Side-chain swaps in a minibinder against a MurR/RpiR family regulator

The binder covers a mostly helical surface of a MurR/RpiR family transcriptional regulator from Eubacteriales, where nonpolar patches lie among polar and charged side chains. All structures and binding changes here are computed from modelled interfaces, not measured.

Target sequence: MAMYIHREVIFLKNLHFSQQHLLNETEHKVLSCILNAIEQGDTKINIRMIARQAYVSTTTVIKLAKKLGYQGYSDMIYSLRHSVDEEQKPAEGIELTSILDPVNEPAIDMFVELLLKHQNNCIFVIGLGFSTIASSYFMRRLATLGFLAYDGSPSDMMRREDTPSLCIFFSKSGETKDLINIAQCAKAAGHDIALITANGSSALADLSSPHLVIRSTGSVAYNVPDFFIGRTIILLEYILSKLVLYLH

Starting binder, 89 residues: RTAIERYAEAFRAQIDNLDDLVSEARLEELRRLFERAKDTGSEAALREVERAILELKAEADEEGDESWQNAIMMMQWVFRRFAALVRAQ

The binder's helix 1 runs past target A188, Q184, N181 and K177, while its helix 4 faces target M158, E161, D178 and C185. Each step makes one or more swaps in the current lead, initially the starting binder, and is compared with that lead.

1. What does Q14L/L21D, in helix 1, do to binding? Prediction: the pair strengthens binding and becomes the current lead. Binder Q14 lay against target N181 and hydrogen-bonded to Q184; leucine keeps only the N181 contact. Binder D21 loses the backbone hydrogen bond that L21 made to target R48 and just grazes that region, while binder A13 settles against target Q184. Leucine's nonpolar surface or an acid near R48 may help, but neither swap is tested alone.

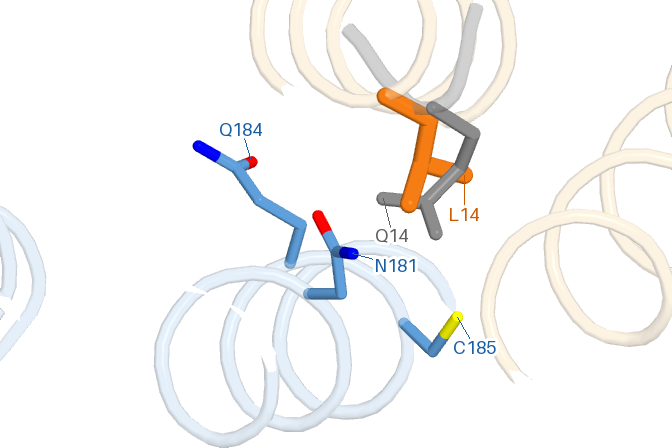
Q14L near target N181, Q184 and C185, with the old side chain gray, the new one orange and target residues blue. Only one of the repeated predictions is pictured each time, with dashes for its possible hydrogen bonds; only those that persist from model to model count as bonds in the text.

2. How does R6E/D65G, in helix 1 and a loop, fare? Prediction: binding weakens sharply, so the lead stays. Binder R6 hydrogen-bonded to the backbone of target A188, whereas glutamate, which cannot donate such a bond, merely rests against it. Glycine at binder position 65 gives up the aspartate's hydrogen bond to target T58. Either loss could be responsible.

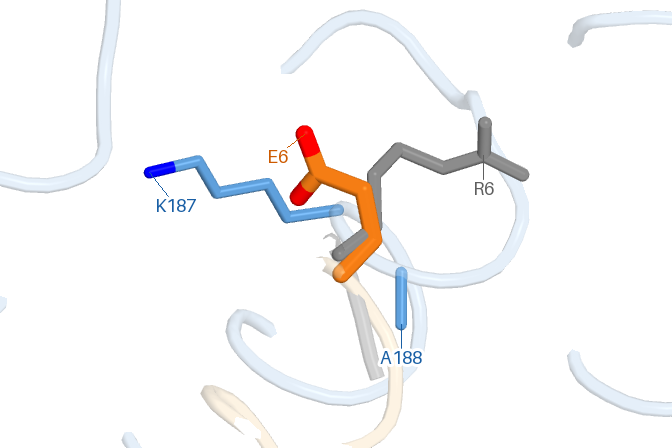
R6E beside target K187 and A188.

3. What follows from E59W/R81Y, in helices 3 and 4? Prediction: the swaps weaken binding and are dropped. Binder W59 reaches target R48, where glutamate had no lasting contact. However, binder R81 had a salt bridge with target E161, and the uncharged tyrosine lies against R160 instead. Binder D19 and D20 also lose their salt bridges to target K177. The new packing seems not to repay the lost charge pairs.

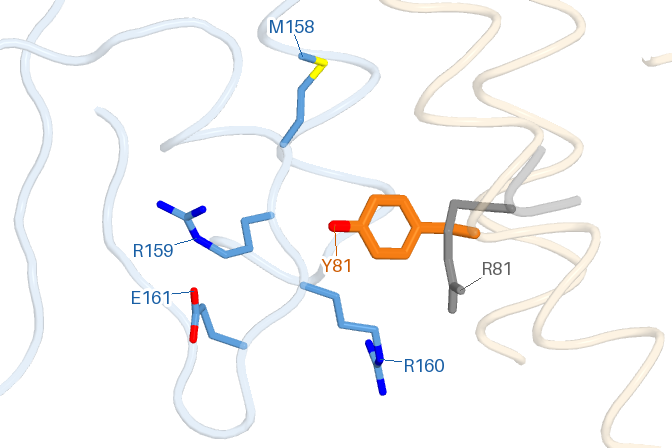
R81Y with target M158, R159, R160 and E161.

4. What is the effect of V78F in helix 4? Prediction: it weakens binding greatly and is discarded. Valine only brushed target C185, while phenylalanine contacts M158, C185 and A188. Meanwhile binder M74 loses its packing with target C185, and binder R81 its packing with E161. The ring probably crowds a space that suits a smaller side chain, displacing its neighbours.

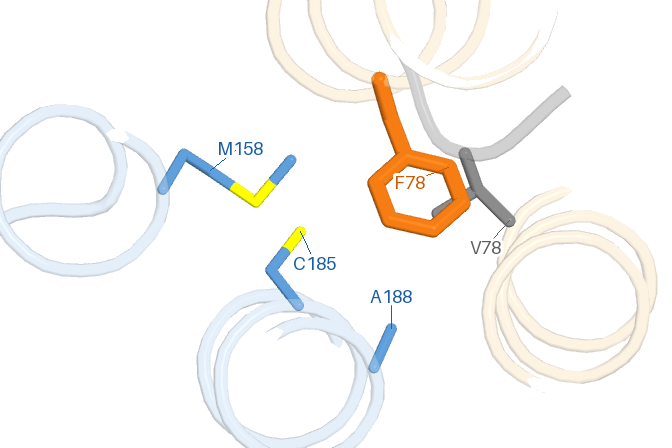
V78F among target M158, C185 and A188.

5. How does A13L in helix 1 compare with the current lead? Prediction: binding is weaker, and alanine stays. Both side chains lie against target Q184, so leucine finds no new partner, and the backbone hydrogen bond from binder G64 to target T59 disappears. Extra bulk may shift the binder, though the local contacts do not explain the loss.

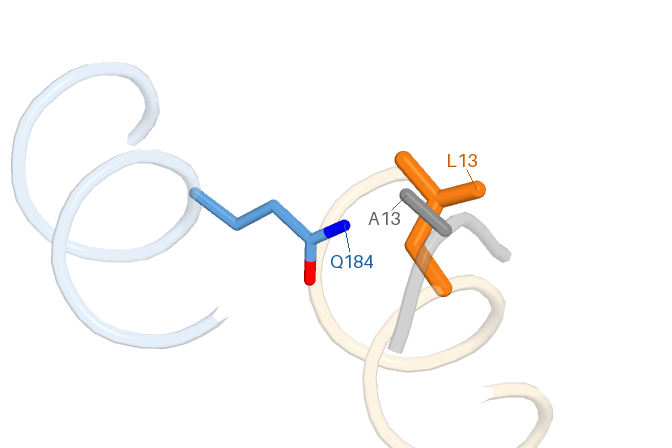
A13L next to target Q184.

6. What happens with L14V/N17F, both in helix 1? Prediction: the pair weakens binding severely and is set aside. The shorter valine hardly reaches target N181, which binder L14 contacted. Binder F17 spreads over target K177, D178 and N181 but cannot replace the asparagine's hydrogen bond to N181. Covering polar groups with a nonpolar ring may be costly, as may shortening position 14.

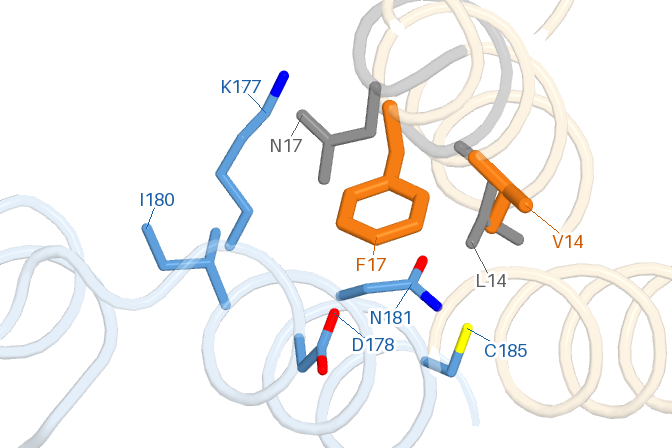
L14V/N17F near target K177, D178, I180, N181 and C185.

7. Where does Y7L/D20R, in helix 1, leave the design? Prediction: binding is much weaker, and the lead is unchanged. Leucine keeps little of binder Y7's contact with target A188, and binder R6 loses its hydrogen bond there. Binder D20 touched target Y73, hydrogen-bonded to S74 and paired with K177; arginine trades these for a salt bridge with D178. Either the missing ring or the reversed charge could account for the result.

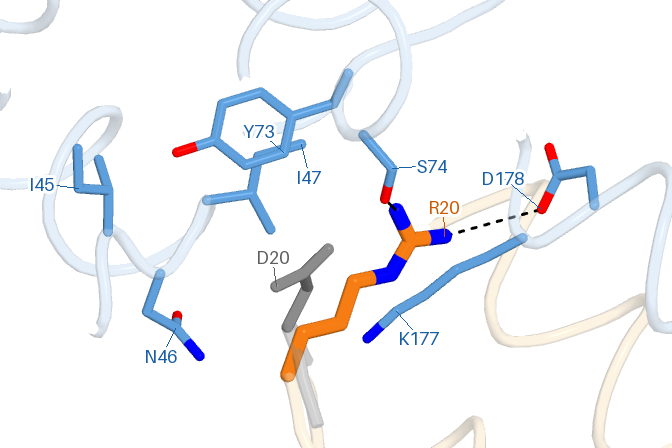
D20R with target I47, Y73, S74, K177 and D178.

8. What does Y7F do in helix 1? Prediction: binding is essentially unchanged, and tyrosine is retained. Phenylalanine preserves the contact with target A188 and also touches E161, while binder R6 gains a salt bridge with target D162. The tyrosine hydroxyl therefore appears dispensable when the ring remains.

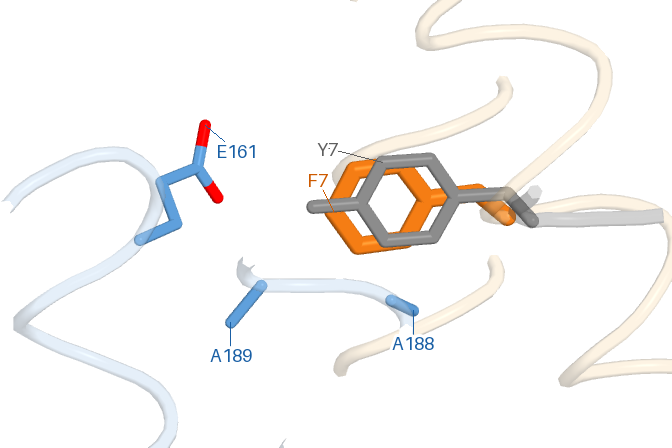
Y7F beside target E161, A188 and A189.

9. What comes of R1P/M73P, at the N-terminus and in helix 4? Prediction: these swaps strengthen binding and are carried forward in the current lead. Binder position 1 has no lasting target contact before or after, and P73 gives up methionine's faint contact with target P154 and M158. Elsewhere, binder N17 gains hydrogen bonds with target K177, while binder S67 loses its bond to target D178. Proline restricts the backbone and often bends helices, so an indirect change in fit is plausible, without credit going to either swap alone.

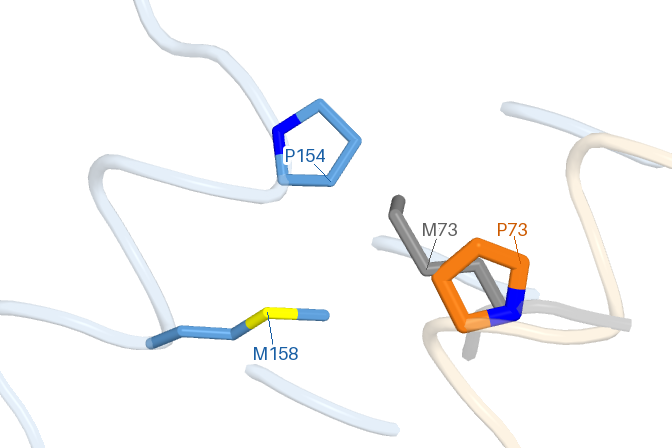
M73P near target P154 and M158.

10. How does the binder respond to Y7D in helix 1? Prediction: the swap weakens binding drastically and is rejected. Aspartate scarcely reaches target A188, where tyrosine packed. Binder N17 also loses a hydrogen bond to target K177, and binder R81 its packing with target E161. A short acid probably covers this spot poorly and may be repelled by target E161 and D162.

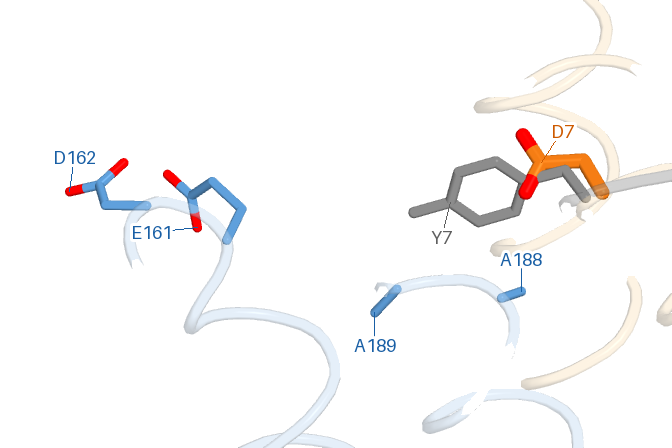
Y7D with target E161, D162, A188 and A189.

11. What is the result of D20E in helix 1? Prediction: binding stays about the same, and the lead keeps aspartate. Binder D20 formed salt bridges with target K44 and K177; the longer glutamate lies against Y73 and K177 without them. Those particular bridges seem replaceable, at least when the negative charge remains.

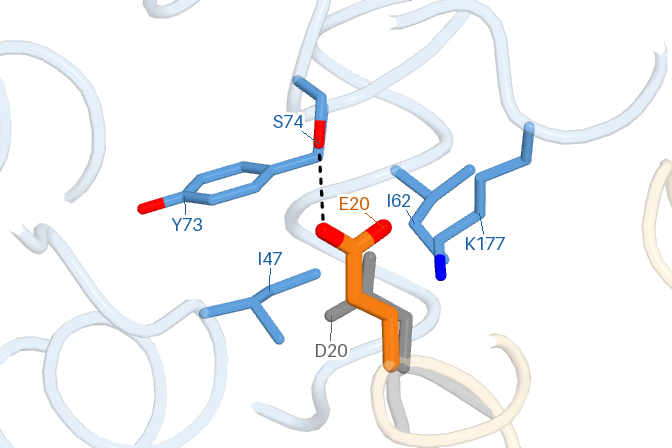
D20E near target I47, Y73, S74 and K177, with the old binder laid onto the new pose.

12. What does Y7M in helix 1 bring? Prediction: it weakens binding and is not kept. Methionine contacts target A188 as tyrosine did, though binder D20 loses its salt bridge to target K44. Taken with the leucine, phenylalanine and aspartate variants, this suggests that a flat, rigid ring suits position 7 better than a flexible or shorter side chain.

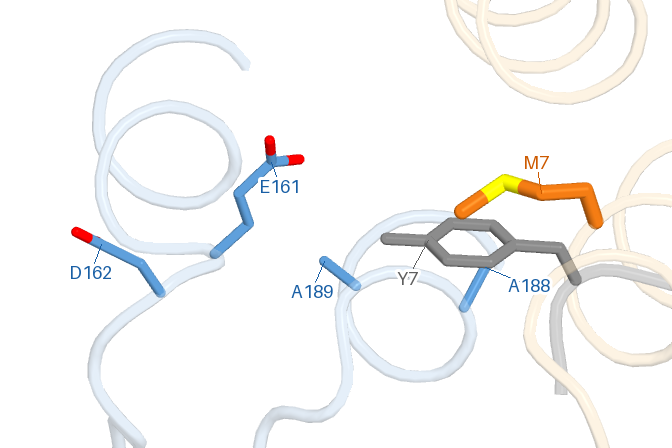
Y7M beside target E161, D162, A188 and A189.

13. How does S67D/M74K, in helix 4, turn out? Prediction: the pair weakens binding heavily and is dropped, although the variant cannot be placed reliably and its contacts are unknown. In the current lead, binder M74 nestles among target P154, N181, I182 and C185, and binder S67 lies at the edge of target I62 and D178. Lysine would put a charge in a largely nonpolar site, and aspartate would approach another acid; either might disrupt docking.

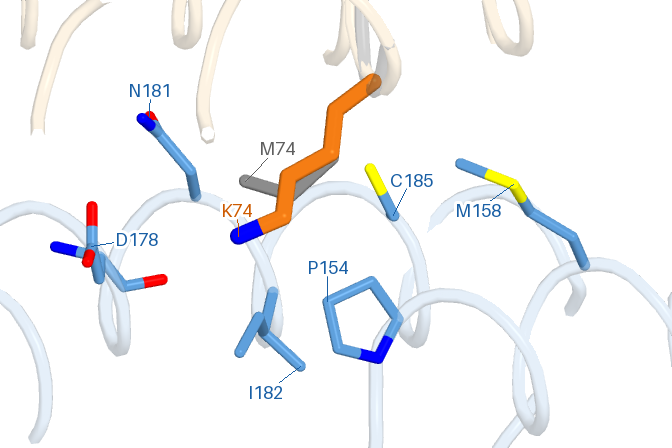
M74K with target P154, N181, I182 and C185, the variant laid onto the earlier design's pose.

14. What about N70Y/M74N, also in helix 4? Prediction: binding weakens by a wide margin, so the lead stands. Binder N70 hydrogen-bonded to target D178, whereas tyrosine only skims S153, S155 and N181. Binder N74 forms hydrogen bonds with target R159 and N181 but abandons methionine's contacts with P154 and I182. As in step 13, losing nonpolar packing at position 74 is a likely cost, but the accompanying swap prevents a firm assignment.

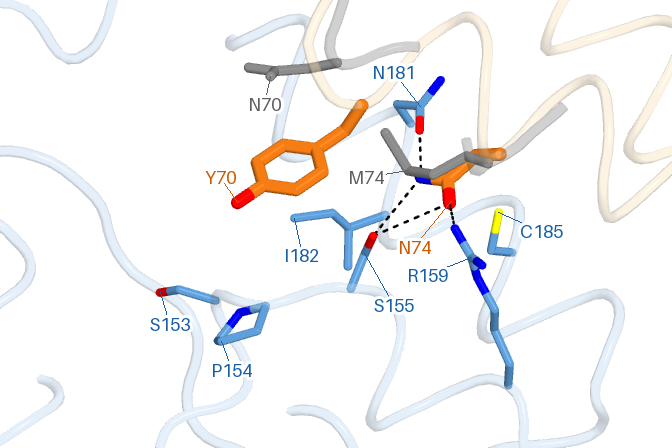
N70Y/M74N among target S153, P154, S155, R159, N181, I182 and C185.

15. What does R6E/W77F, in helices 1 and 4, do? Prediction: it weakens binding substantially and is left behind. Binder E6 again lacks arginine's hydrogen bond to the backbone of target A188. Binder W77 spanned target M158 and C185, but the smaller phenylalanine reaches only M158, and binder N17 loses contacts with target K177. Both designs containing R6E fare poorly, which casts suspicion on that swap without isolating it.

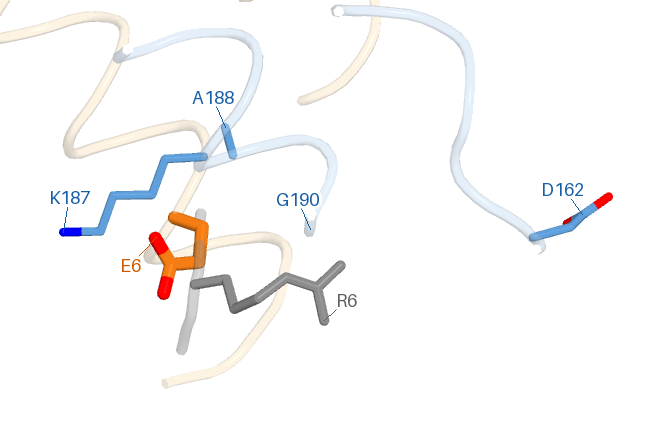
R6E near target D162, K187, A188 and G190.

16. What effect does W68F have in helix 4? Prediction: binding strengthens, and this variant becomes the current lead. Tryptophan only brushed target R48, and phenylalanine has no lasting target contact. Binder D65 now rests against target I62, while the salt bridges from binder D20 and E63 to target K44 and R48, respectively, are lost, as is binder G64's hydrogen bond to target T59. The smaller ring may let the adjacent loop resettle, but the contacts offer no clear explanation.

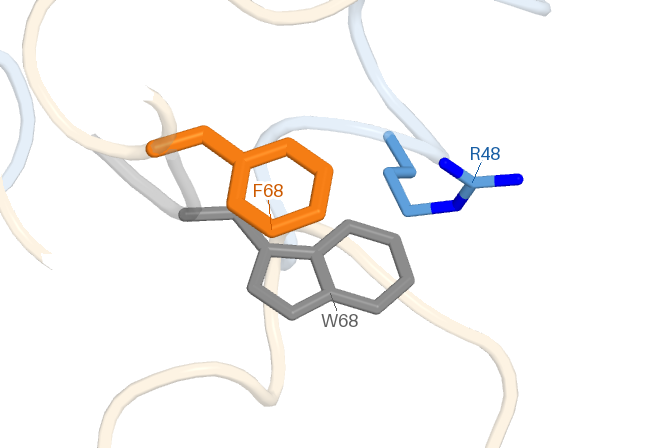
W68F near target R48.

17. What does I4L in helix 1 change? Prediction: binding is practically the same, and isoleucine remains. Neither side chain makes a sustained contact with the target, which fits a neutral exchange between similar nonpolar residues.

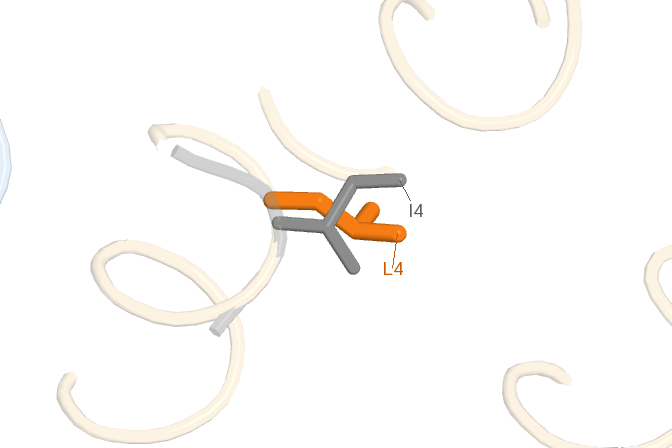
I4L, with no target residue close enough to be drawn.

The best design overall comes from step 16 and carries R1P/Q14L/L21D/W68F/M73P. It is predicted to bind much more strongly than the starting binder, and its interface is modelled with confidence.

Final binder: PTAIERYAEAFRALIDNLDDDVSEARLEELRRLFERAKDTGSEAALREVERAILELKAEADEEGDESFQNAIPMMQWVFRRFAALVRAQ

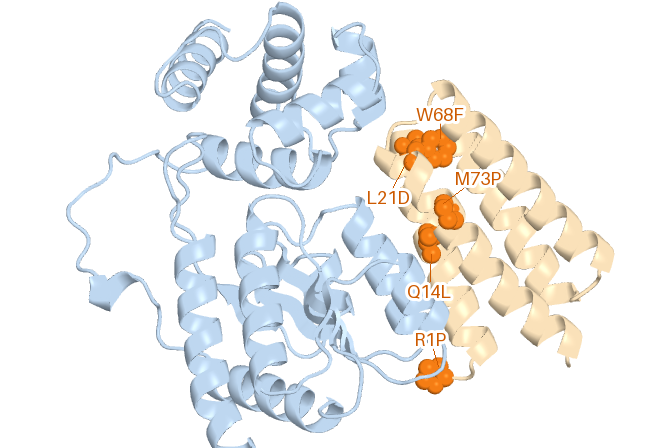
The final complex, with the target pale blue, the binder pale orange and side chains that differ from the start shown as orange spheres.

What does this target want from a binder? Over target M158, I182 and C185, the predictions favor nonpolar coverage from binder M74 and W77, with a small neighbour such as V78. At target A188, they favor an aromatic ring at binder position 7 and a hydrogen-bond donor such as R6. Binder A13 and L14 lie against target Q184 and N181.

Around target K177, D178 and N181, the favored designs offer polar partners: binder N17, S67 and N70 for hydrogen bonds, and acids at positions 19 and 20. Binder R81 supplies a positive charge for target E161. Apart from D20E, the evidence for these polar positions, and for M74 and W77, comes from paired swaps, so their individual importance is less certain.

The predictions argue against added bulk at binder positions 13 and 78, losing the ring at 7 and, more tentatively, an acid at 6, a base at 20 or a polar side chain at 74. Extra contacts alone do not ensure stronger predicted binding, and a swap at the fringe of the interface, such as W68F, can help.